The binder covered a surface of BrxF, a P-loop-containing protein from the BREX-3 system of Limosilactobacillus mucosae, formed by two helices, neighbouring loops and the start of a strand. It was a 118-residue nanobody, numbered here sequentially along its chain. No affinities or structures were measured; all those described here are computed predictions.

Target sequence: MNDELLKAIQQSVNDIQGNYYKLKVIKTKSANVNELCKKLGLPYINVNLQLSLFLMKNQSKNNPLTAQQWINNLCKNYQVIVLDYFELLYKPSLKLQPISLMRNLSKYNGIILIWRYDVHRCSNGKISLVYANPNHLEYQIDDITTEEYMGEDYEI

Starting nanobody: QVQLQESGGGLVQPGGSLRLSCAASGSISNIYSVGWYRQVPGKERELVATIFGFGFKNFADSARGRFTISRGNAKNTVYLQMNNLKPEDTAVYYCWSFDADSDGEPTWGQGTQVTVSS

Folding the sequences together gives this model.
């Protein structure tokens, strides 16, 4: 289990380097991703934790522009980064499209997203990432390509 | 089993430069994570720099902007170029590699001492 995830993470870093969008989404329920990234020498960020700490220090900056600037600056500091636990970016008041935002950032920097929510395989072969907002009983749905996706539930 | 041998350490004045080399006993594929850690006596080893696959790199905050990391053409040598060295860079520097296809254990070199002192 952990060995397979470790291999998936390492392979994802290698796979994305030549891509225009250097994005990979890894579906997993594992709580050990931080430890695996340490073994690989990869930077790992718990986004909920770090963004929350940032916003608490800067209470007047709890707005969409500030959160987007924070994530932009974070990703610029790393040629490749693993982002985990980013539900805070889905907060409706931020009016962000997290997957689209990350894809745009991935033009220049490698981004590996740890996806812990629903995934649907569409009949046309597309992979849909589905985030259900618990406060609104609505969904944010983002399509990704099969090349951008790696998950245990993924079948072709 | 890959074996790693460091070289290039030594004594240097503050503001100076050193280039560390790490030679692998065999070829290191482009899938390996390869890089450098350092250790000050009484402290845990800390990451300095990592190079991945085709060229993605990660640097510790203390190294960013001053150090660079590269692979040699044959992919069995890794270099750490250290510029603008400070006394706090004094440590034993270890070459390190990891392949997820192994048994989950990294390979470490024996270490090379870097001392930054006037």
């Amino acid at each position: 289990m952990n060995d397979e995830l470790l291999k998936a993470i390492q392979q994802s870093v290698n796979d994305i380097q030549g891509n225009y969008y250097k994005l990979k989404v890894i579906k997993t329920k594992s709580a050990n991703v931080n430890e695996l990234c340490k073994k690989l020498g990869l930077p790992y960020i718990n986004v909920n934790l770090q963004l929350s700490l940032f916003l608490m220090k800067n209470q007047s900056k709890n707005n969409p522009l500030t959160a987007q600037q924070w994530i932009n600056n974070l990703c610029k500091n790393y040629q490749v980064i693993v982002l985990d636990y980013f539900e805070l970016l889905y907060k409706p008041s931020l009016k962000l499209q997290p997957i689209s935002l990350m894809r745009n950032l991935s033009k220049y920097n490698g981004i590996i997203l740890i996806w812990r929510y629903d995934v649907h395989r569409c009949s046309n072969g597309k992979i849909s990432l589905v985030y259900a907002n618990p406060n609104h009983l609505e969904y944010q749905i983002d399509d990704i390509t099969t090349e951008e996706y790696m998950g245990e539930d993924y079948e072709i | 089993q890959v074996q790693l041998q460091e070289s290039g350490g030594g004594l240097v004045q503050p503001g100076g430069s050193l280039r560390l080399s790490c030679a692998a006993s065999g070829s290191i594929s482009n899938i390996y994570s390869v890089g450098w850690y350092r250790q000050v006596p009484g402290k845990e080893r800390e990451l300095v720099a990592t190079i991945f696959g085709f060229g993605f790199k990660n640097f510790a905050d203390s190294a960013r902007g001053r150090f660079t990391i590269s692979r040699g053409n044959a992919k069995n040598t890794v270099y750490l170029q250290m510029n603008n060295l400070k006394p706090e860079d004094t440590a034993v520097y270890y070459c390190w590699s990891f392949d997820a296809d192994s048994d989950g254990e990294p390979t470490w070199g024996q270490g090379t001492q870097v001392t930054v002192s006037s």

In the starting model, the nanobody's CDR1 lay against target Gln10, Asn14 and Leu40. CDR2 set Phe52 and Phe56 on a largely nonpolar patch around target Val80, while its backbone hydrogen-bonded to target Gln17 and Gln79. CDR3 covered target Leu6, Lys7, Gln10, Lys39 and Leu40. All substitutions were in the nanobody, and each mutant was compared with its parent, the best design up to that point.

The first mutant combined Phe56 to Leu with Ala100 to Ser, and predicted affinity decreased. Phe56 had reached target Ile16, Gln17, Lys22, Gln79, Val80 and Gly110, whereas the smaller leucine kept only Gln17 and Gln79. In CDR3, Ala100 had rested on target Leu6, Lys7 and Gln10, but serine only grazed the latter two. Either loss could have contributed, and the starting design remained the parent.

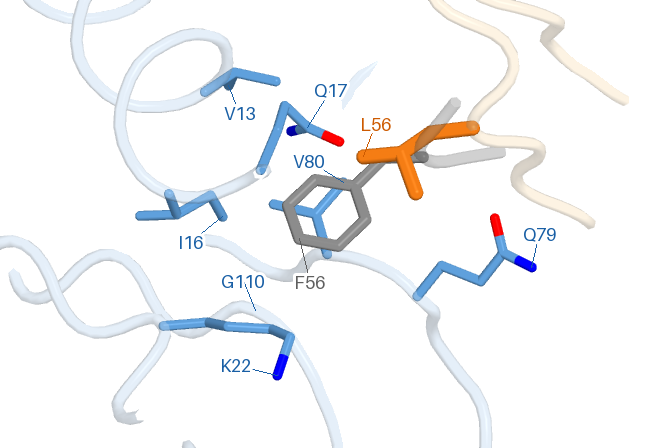
Phe56 to Leu near target Ile16, Gln17, Gln79 and Val80, with the old side chain in gray, the new one in orange and target residues in blue. Throughout, dashed lines are the polar contacts of just the one model drawn; the text goes by what most predictions agree on, which may be fewer bonds.

Phe52 to Ile with Trp96 to Gln caused a large decrease in predicted affinity. Phe52 had lain against target Val13, Gly41, Leu42 and Val80, and Trp96 against Lys39 and Leu40. The mutant could not be placed reliably, plausibly because two broad aromatic surfaces were removed at once.

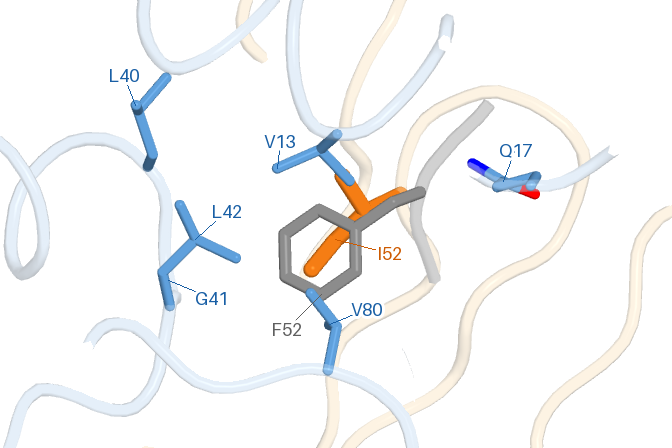
Phe52 to Ile, overlaid on the parent's pose, with target Val13, Leu42 and Val80.

With Phe56 to Val and Phe98 to Gln, predicted affinity fell sharply. No dependable binding mode emerged. Valine shortened the side chain at position 56, and glutamine put a polar amide where Phe98 had covered target Leu6 and Leu40, a probably poor match for two leucines.

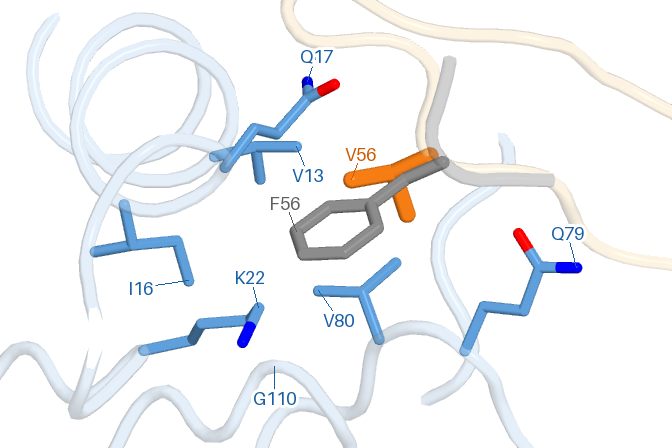
Phe56 to Val, superimposed on the parent's pose, with target Ile16, Gln17 and Val80.

Phe56 to Ser with Phe98 to Leu also greatly decreased predicted affinity. The complex was again too uncertain to assign contacts. Position 98 stayed hydrophobic but lost its ring, and serine offered little to cover target Ile16 and Val80; the two effects could not be separated.

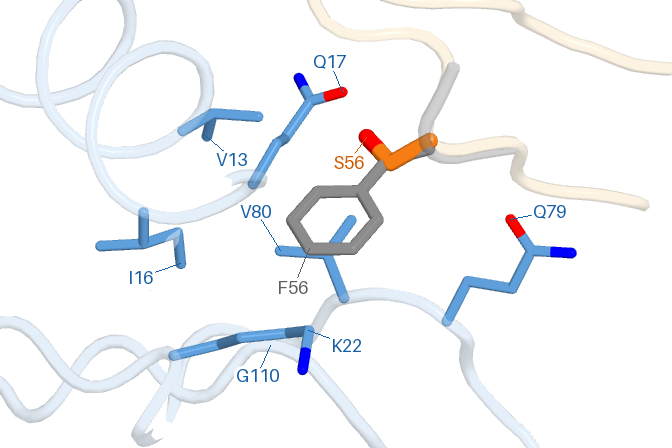
Phe56 to Ser, placed in the parent's pose, with target Ile16, Gln79 and Val80.

The single substitution Pro106 to Lys, in CDR3, lowered predicted affinity substantially. Pro106 had made no consistent contact with the target, yet the mutant had no reliable pose. The contacts did not explain this result.

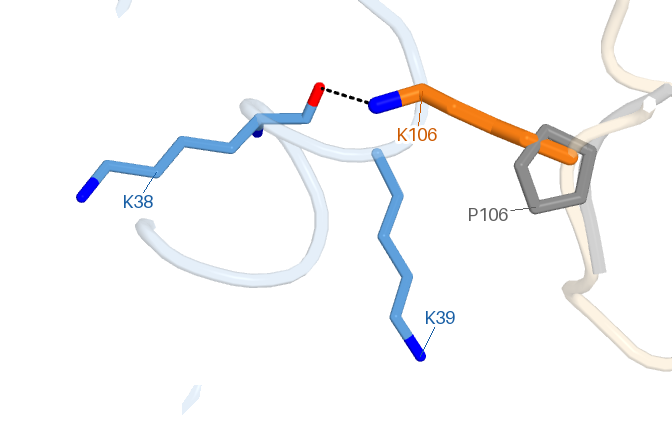
Pro106 to Lys with target Lys38 and Lys39.

Gly53 to His and Asn58 to Phe, both in CDR2, produced a steep decrease in predicted affinity. Gly53 had only brushed target Asn14 and Gln17, while Asn58 had rested on Pro43 and hydrogen-bonded to the Gly41 backbone. Phenylalanine could not supply that bond, and histidine may have crowded the loop, but no trustworthy pose was available to check either idea.

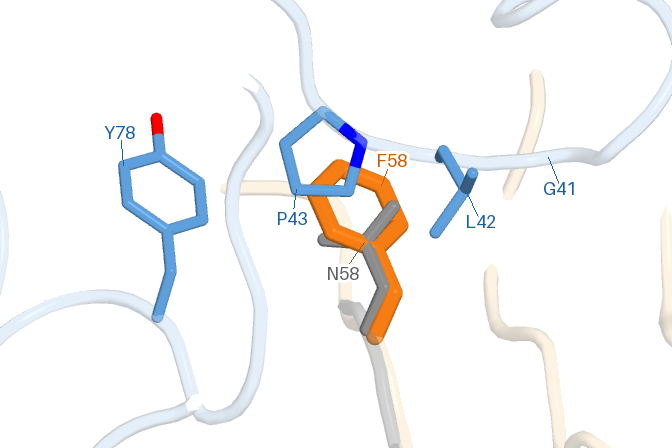
Asn58 to Phe, overlaid on the parent's pose, with target Gly41, Pro43 and Tyr78.

For Ser33 to Asp with Thr50 to Leu, predicted affinity decreased. Ser33 had hydrogen-bonded to the backbone of target Leu40, and Thr50 had sat at the edge of Leu40 and Gly41. The mutant bound in a different modelled pose, with Asp33 forming a salt bridge to target Lys91 and Leu50 against Asn48 and Leu49. Aspartate cannot normally donate a hydrogen bond to a backbone carbonyl, which may have disfavored the original site.

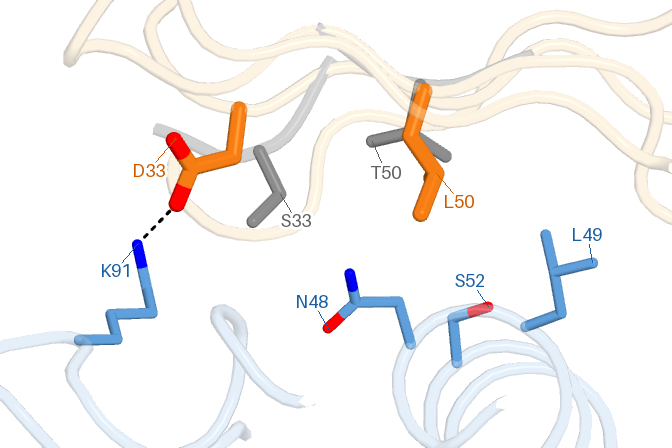
Thr50 to Leu and Ser33 to Asp, with the parent overlaid on the new pose beside target Asn48, Leu49 and Lys91.

Predicted affinity dropped markedly with Ile31 to Tyr and Phe98 to Glu. Ile31 had touched target Asn14 and bonded through its backbone to Gln10 and Asn14. The mutant found no convincing placement. Burying a carboxylate against target Leu6 and Leu40 was a likely cost, although the bulky tyrosine could also have interfered.

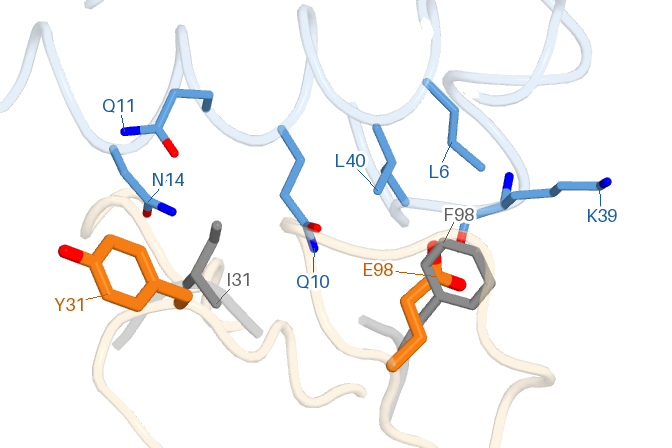
Phe98 to Glu and Ile31 to Tyr, superimposed on the parent's pose, with target Leu6, Gln10, Asn14 and Leu40.

Ile31 to Lys with Phe56 to Tyr gave a large decrease in predicted affinity. The binding mode was undefined. Lysine brought a charge beside target Asn14, and tyrosine added a hydroxyl to the ring near Ile16 and Val80, so either might have been poorly accommodated.

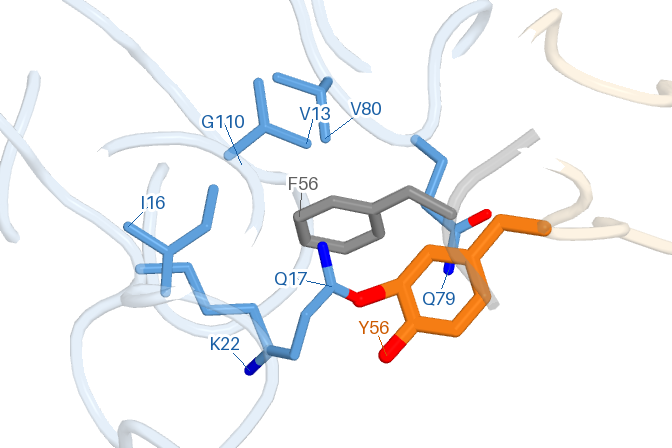
Phe56 to Tyr with target Ile16, Gln17, Lys22 and Val80.

When Phe52 to Met was paired with Lys57 to Asn, predicted affinity decreased strongly. No reliable complex formed in the model. Lys57 had bonded to target Gln79 through its backbone, which asparagine could in principle also do. Losing the Phe52 ring over target Val13, Leu42 and Val80 therefore seemed the likelier cause, though it was not tested alone.

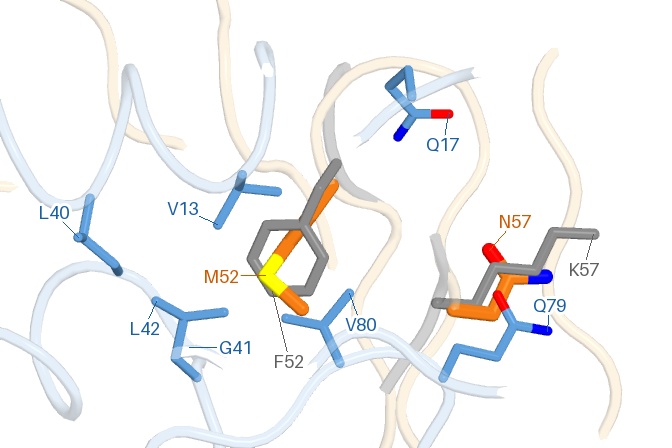
Phe52 to Met and Lys57 to Asn with target Val13, Leu42, Gln79 and Val80.

Phe54 to Asn with Lys57 to Thr increased predicted affinity. Asn54 retained the contacts of Phe54 with target Gln17 and added a hydrogen bond to the Val13 backbone, suggesting that a small amide suited this spot. Thr57 preserved the backbone bond to target Gln79. Elsewhere, the nanobody's Tyr32 engaged target Gln10 and Leu40, while its Phe52 lost Val13 and Gly41. Neither substitution could be credited alone, and both passed into the new parent.

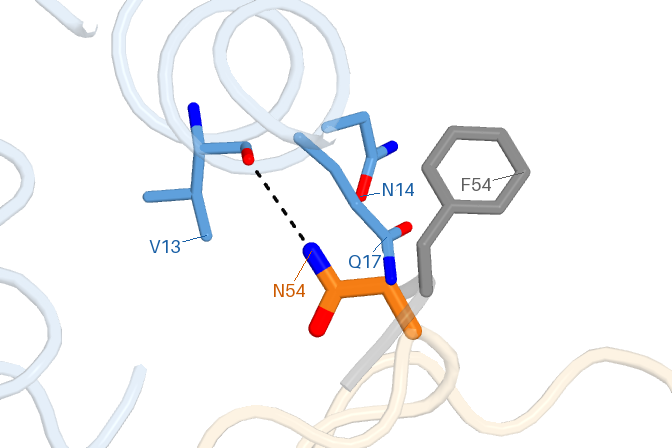
Phe54 to Asn with target Val13, Asn14 and Gln17.

Tyr32 to Phe, in CDR1, raised predicted affinity. Tyr32 had touched target Gln10 and Leu40 and hydrogen-bonded to the Gln10 backbone. Phe32 gave up that bond but extended its contacts to Val13 and Asn14, as though the ring settled more closely against the helix without its hydroxyl. The nanobody's Asn58 also moved its hydrogen bond from target Gly41 to Gln79 and gained Tyr78. This mutant became the parent.

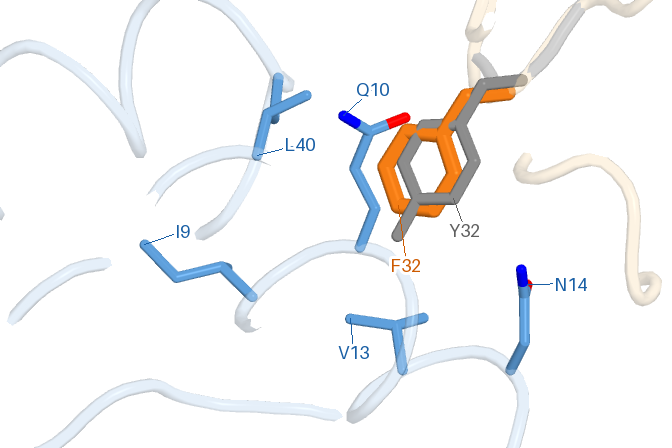
Tyr32 to Phe with target Gln10, Val13, Asn14 and Leu40.

Phe32 to Gln with Trp96 to Tyr brought a large decrease in predicted affinity. Gln32 kept only target Gln10, losing Val13, Asn14 and Leu40. Tyr96 merely skimmed target Lys39, Leu40 and Gly41, where tryptophan had lain against the latter two. Both substitutions thus uncovered Leu40, a probable source of the loss.

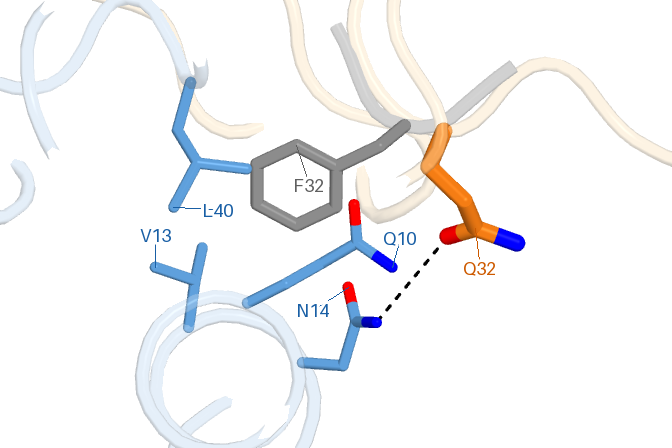
Phe32 to Gln with target Gln10, Val13, Asn14 and Leu40.

Trp96 to Val alone decreased predicted affinity greatly. Valine made no lasting contact with target Leu40 or Gly41, and the nanobody's Glu105 and Pro106 both lost target Lys39. Its Asp103 also approached target Asp3, a like charge. Together with the glutamine and tyrosine mutants, this suggested that the large indole both reached the target and supported CDR3.

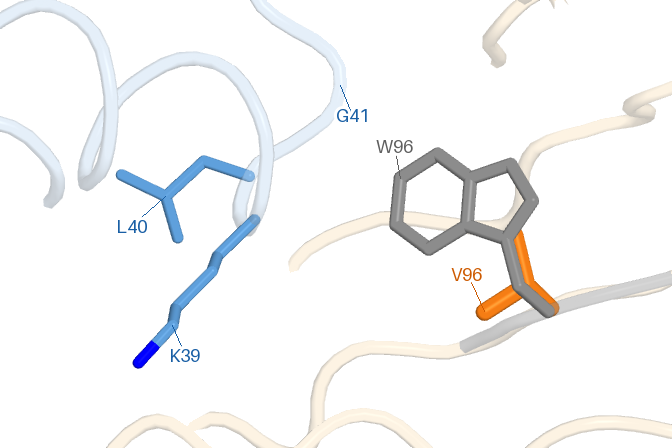
Trp96 to Val with target Lys39, Leu40 and Gly41.

Combining Phe56 to Leu with Pro106 to Lys increased predicted affinity. Leu56 lost target Ile16 but held Gln17, Gln79 and Val80. Pro106 touched target Lys39 in this parent, and Lys106 kept that contact while adding hydrogen bonds to the Lys38 and Lys39 backbone. An amine could suit the exposed carbonyls at this helix end. Both substitutions had appeared in unfavorable mutants of the starting design, so their value apparently depended on the surrounding sequence. Both were retained.

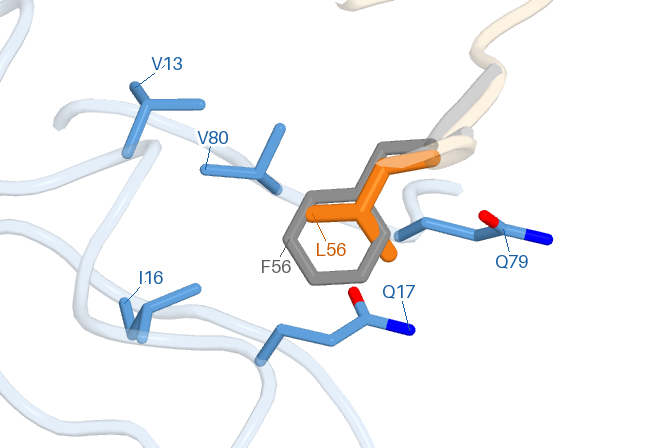
Phe56 to Leu with target Ile16, Gln17, Gln79 and Val80.

This mutant was the best design overall, with a confidently modelled interface and much higher predicted affinity than the start. It carried Tyr32 to Phe, Phe54 to Asn, Phe56 to Leu, Lys57 to Thr and Pro106 to Lys.

Final nanobody: QVQLQESGGGLVQPGGSLRLSCAASGSISNIFSVGWYRQVPGKERELVATIFGNGLTNFADSARGRFTISRGNAKNTVYLQMNNLKPEDTAVYYCWSFDADSDGEKTWGQGTQVTVSS

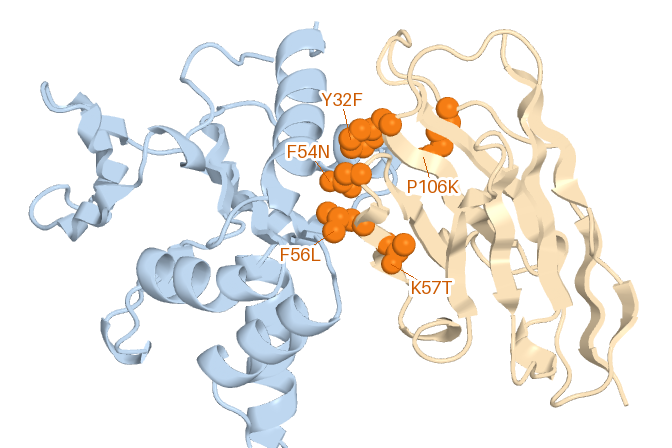
The final complex, with the target in pale blue, the nanobody in pale orange and side chains that differ from the start as orange spheres.

Overall, the predictions favored aromatic cover of the target's Leu6, Val13, Leu40, Leu42 and Val80, supplied by nanobody Phe32, Phe52, Trp96 and Phe98. Single substitutions directly supported Phe32 and Trp96, while the case for Phe52 and Phe98 rested on paired ones. Around this core, the favored design used polar side chains to bond to target backbone: Ser33 to Leu40, Thr50 to Gly41, Asn54 to Val13, Asn58 to Gln79 and Val80, and Lys106 to Lys38 and Lys39. Its Glu105 paired with target Lys39.

The predictions argued against shrinking the core aromatics or making them polar or charged, and against mutants that gave up the hydrogen-bond donors at 33 and 58. Leucine at 56 and lysine at 106 were favored only together, and only once positions 32, 54 and 57 had changed.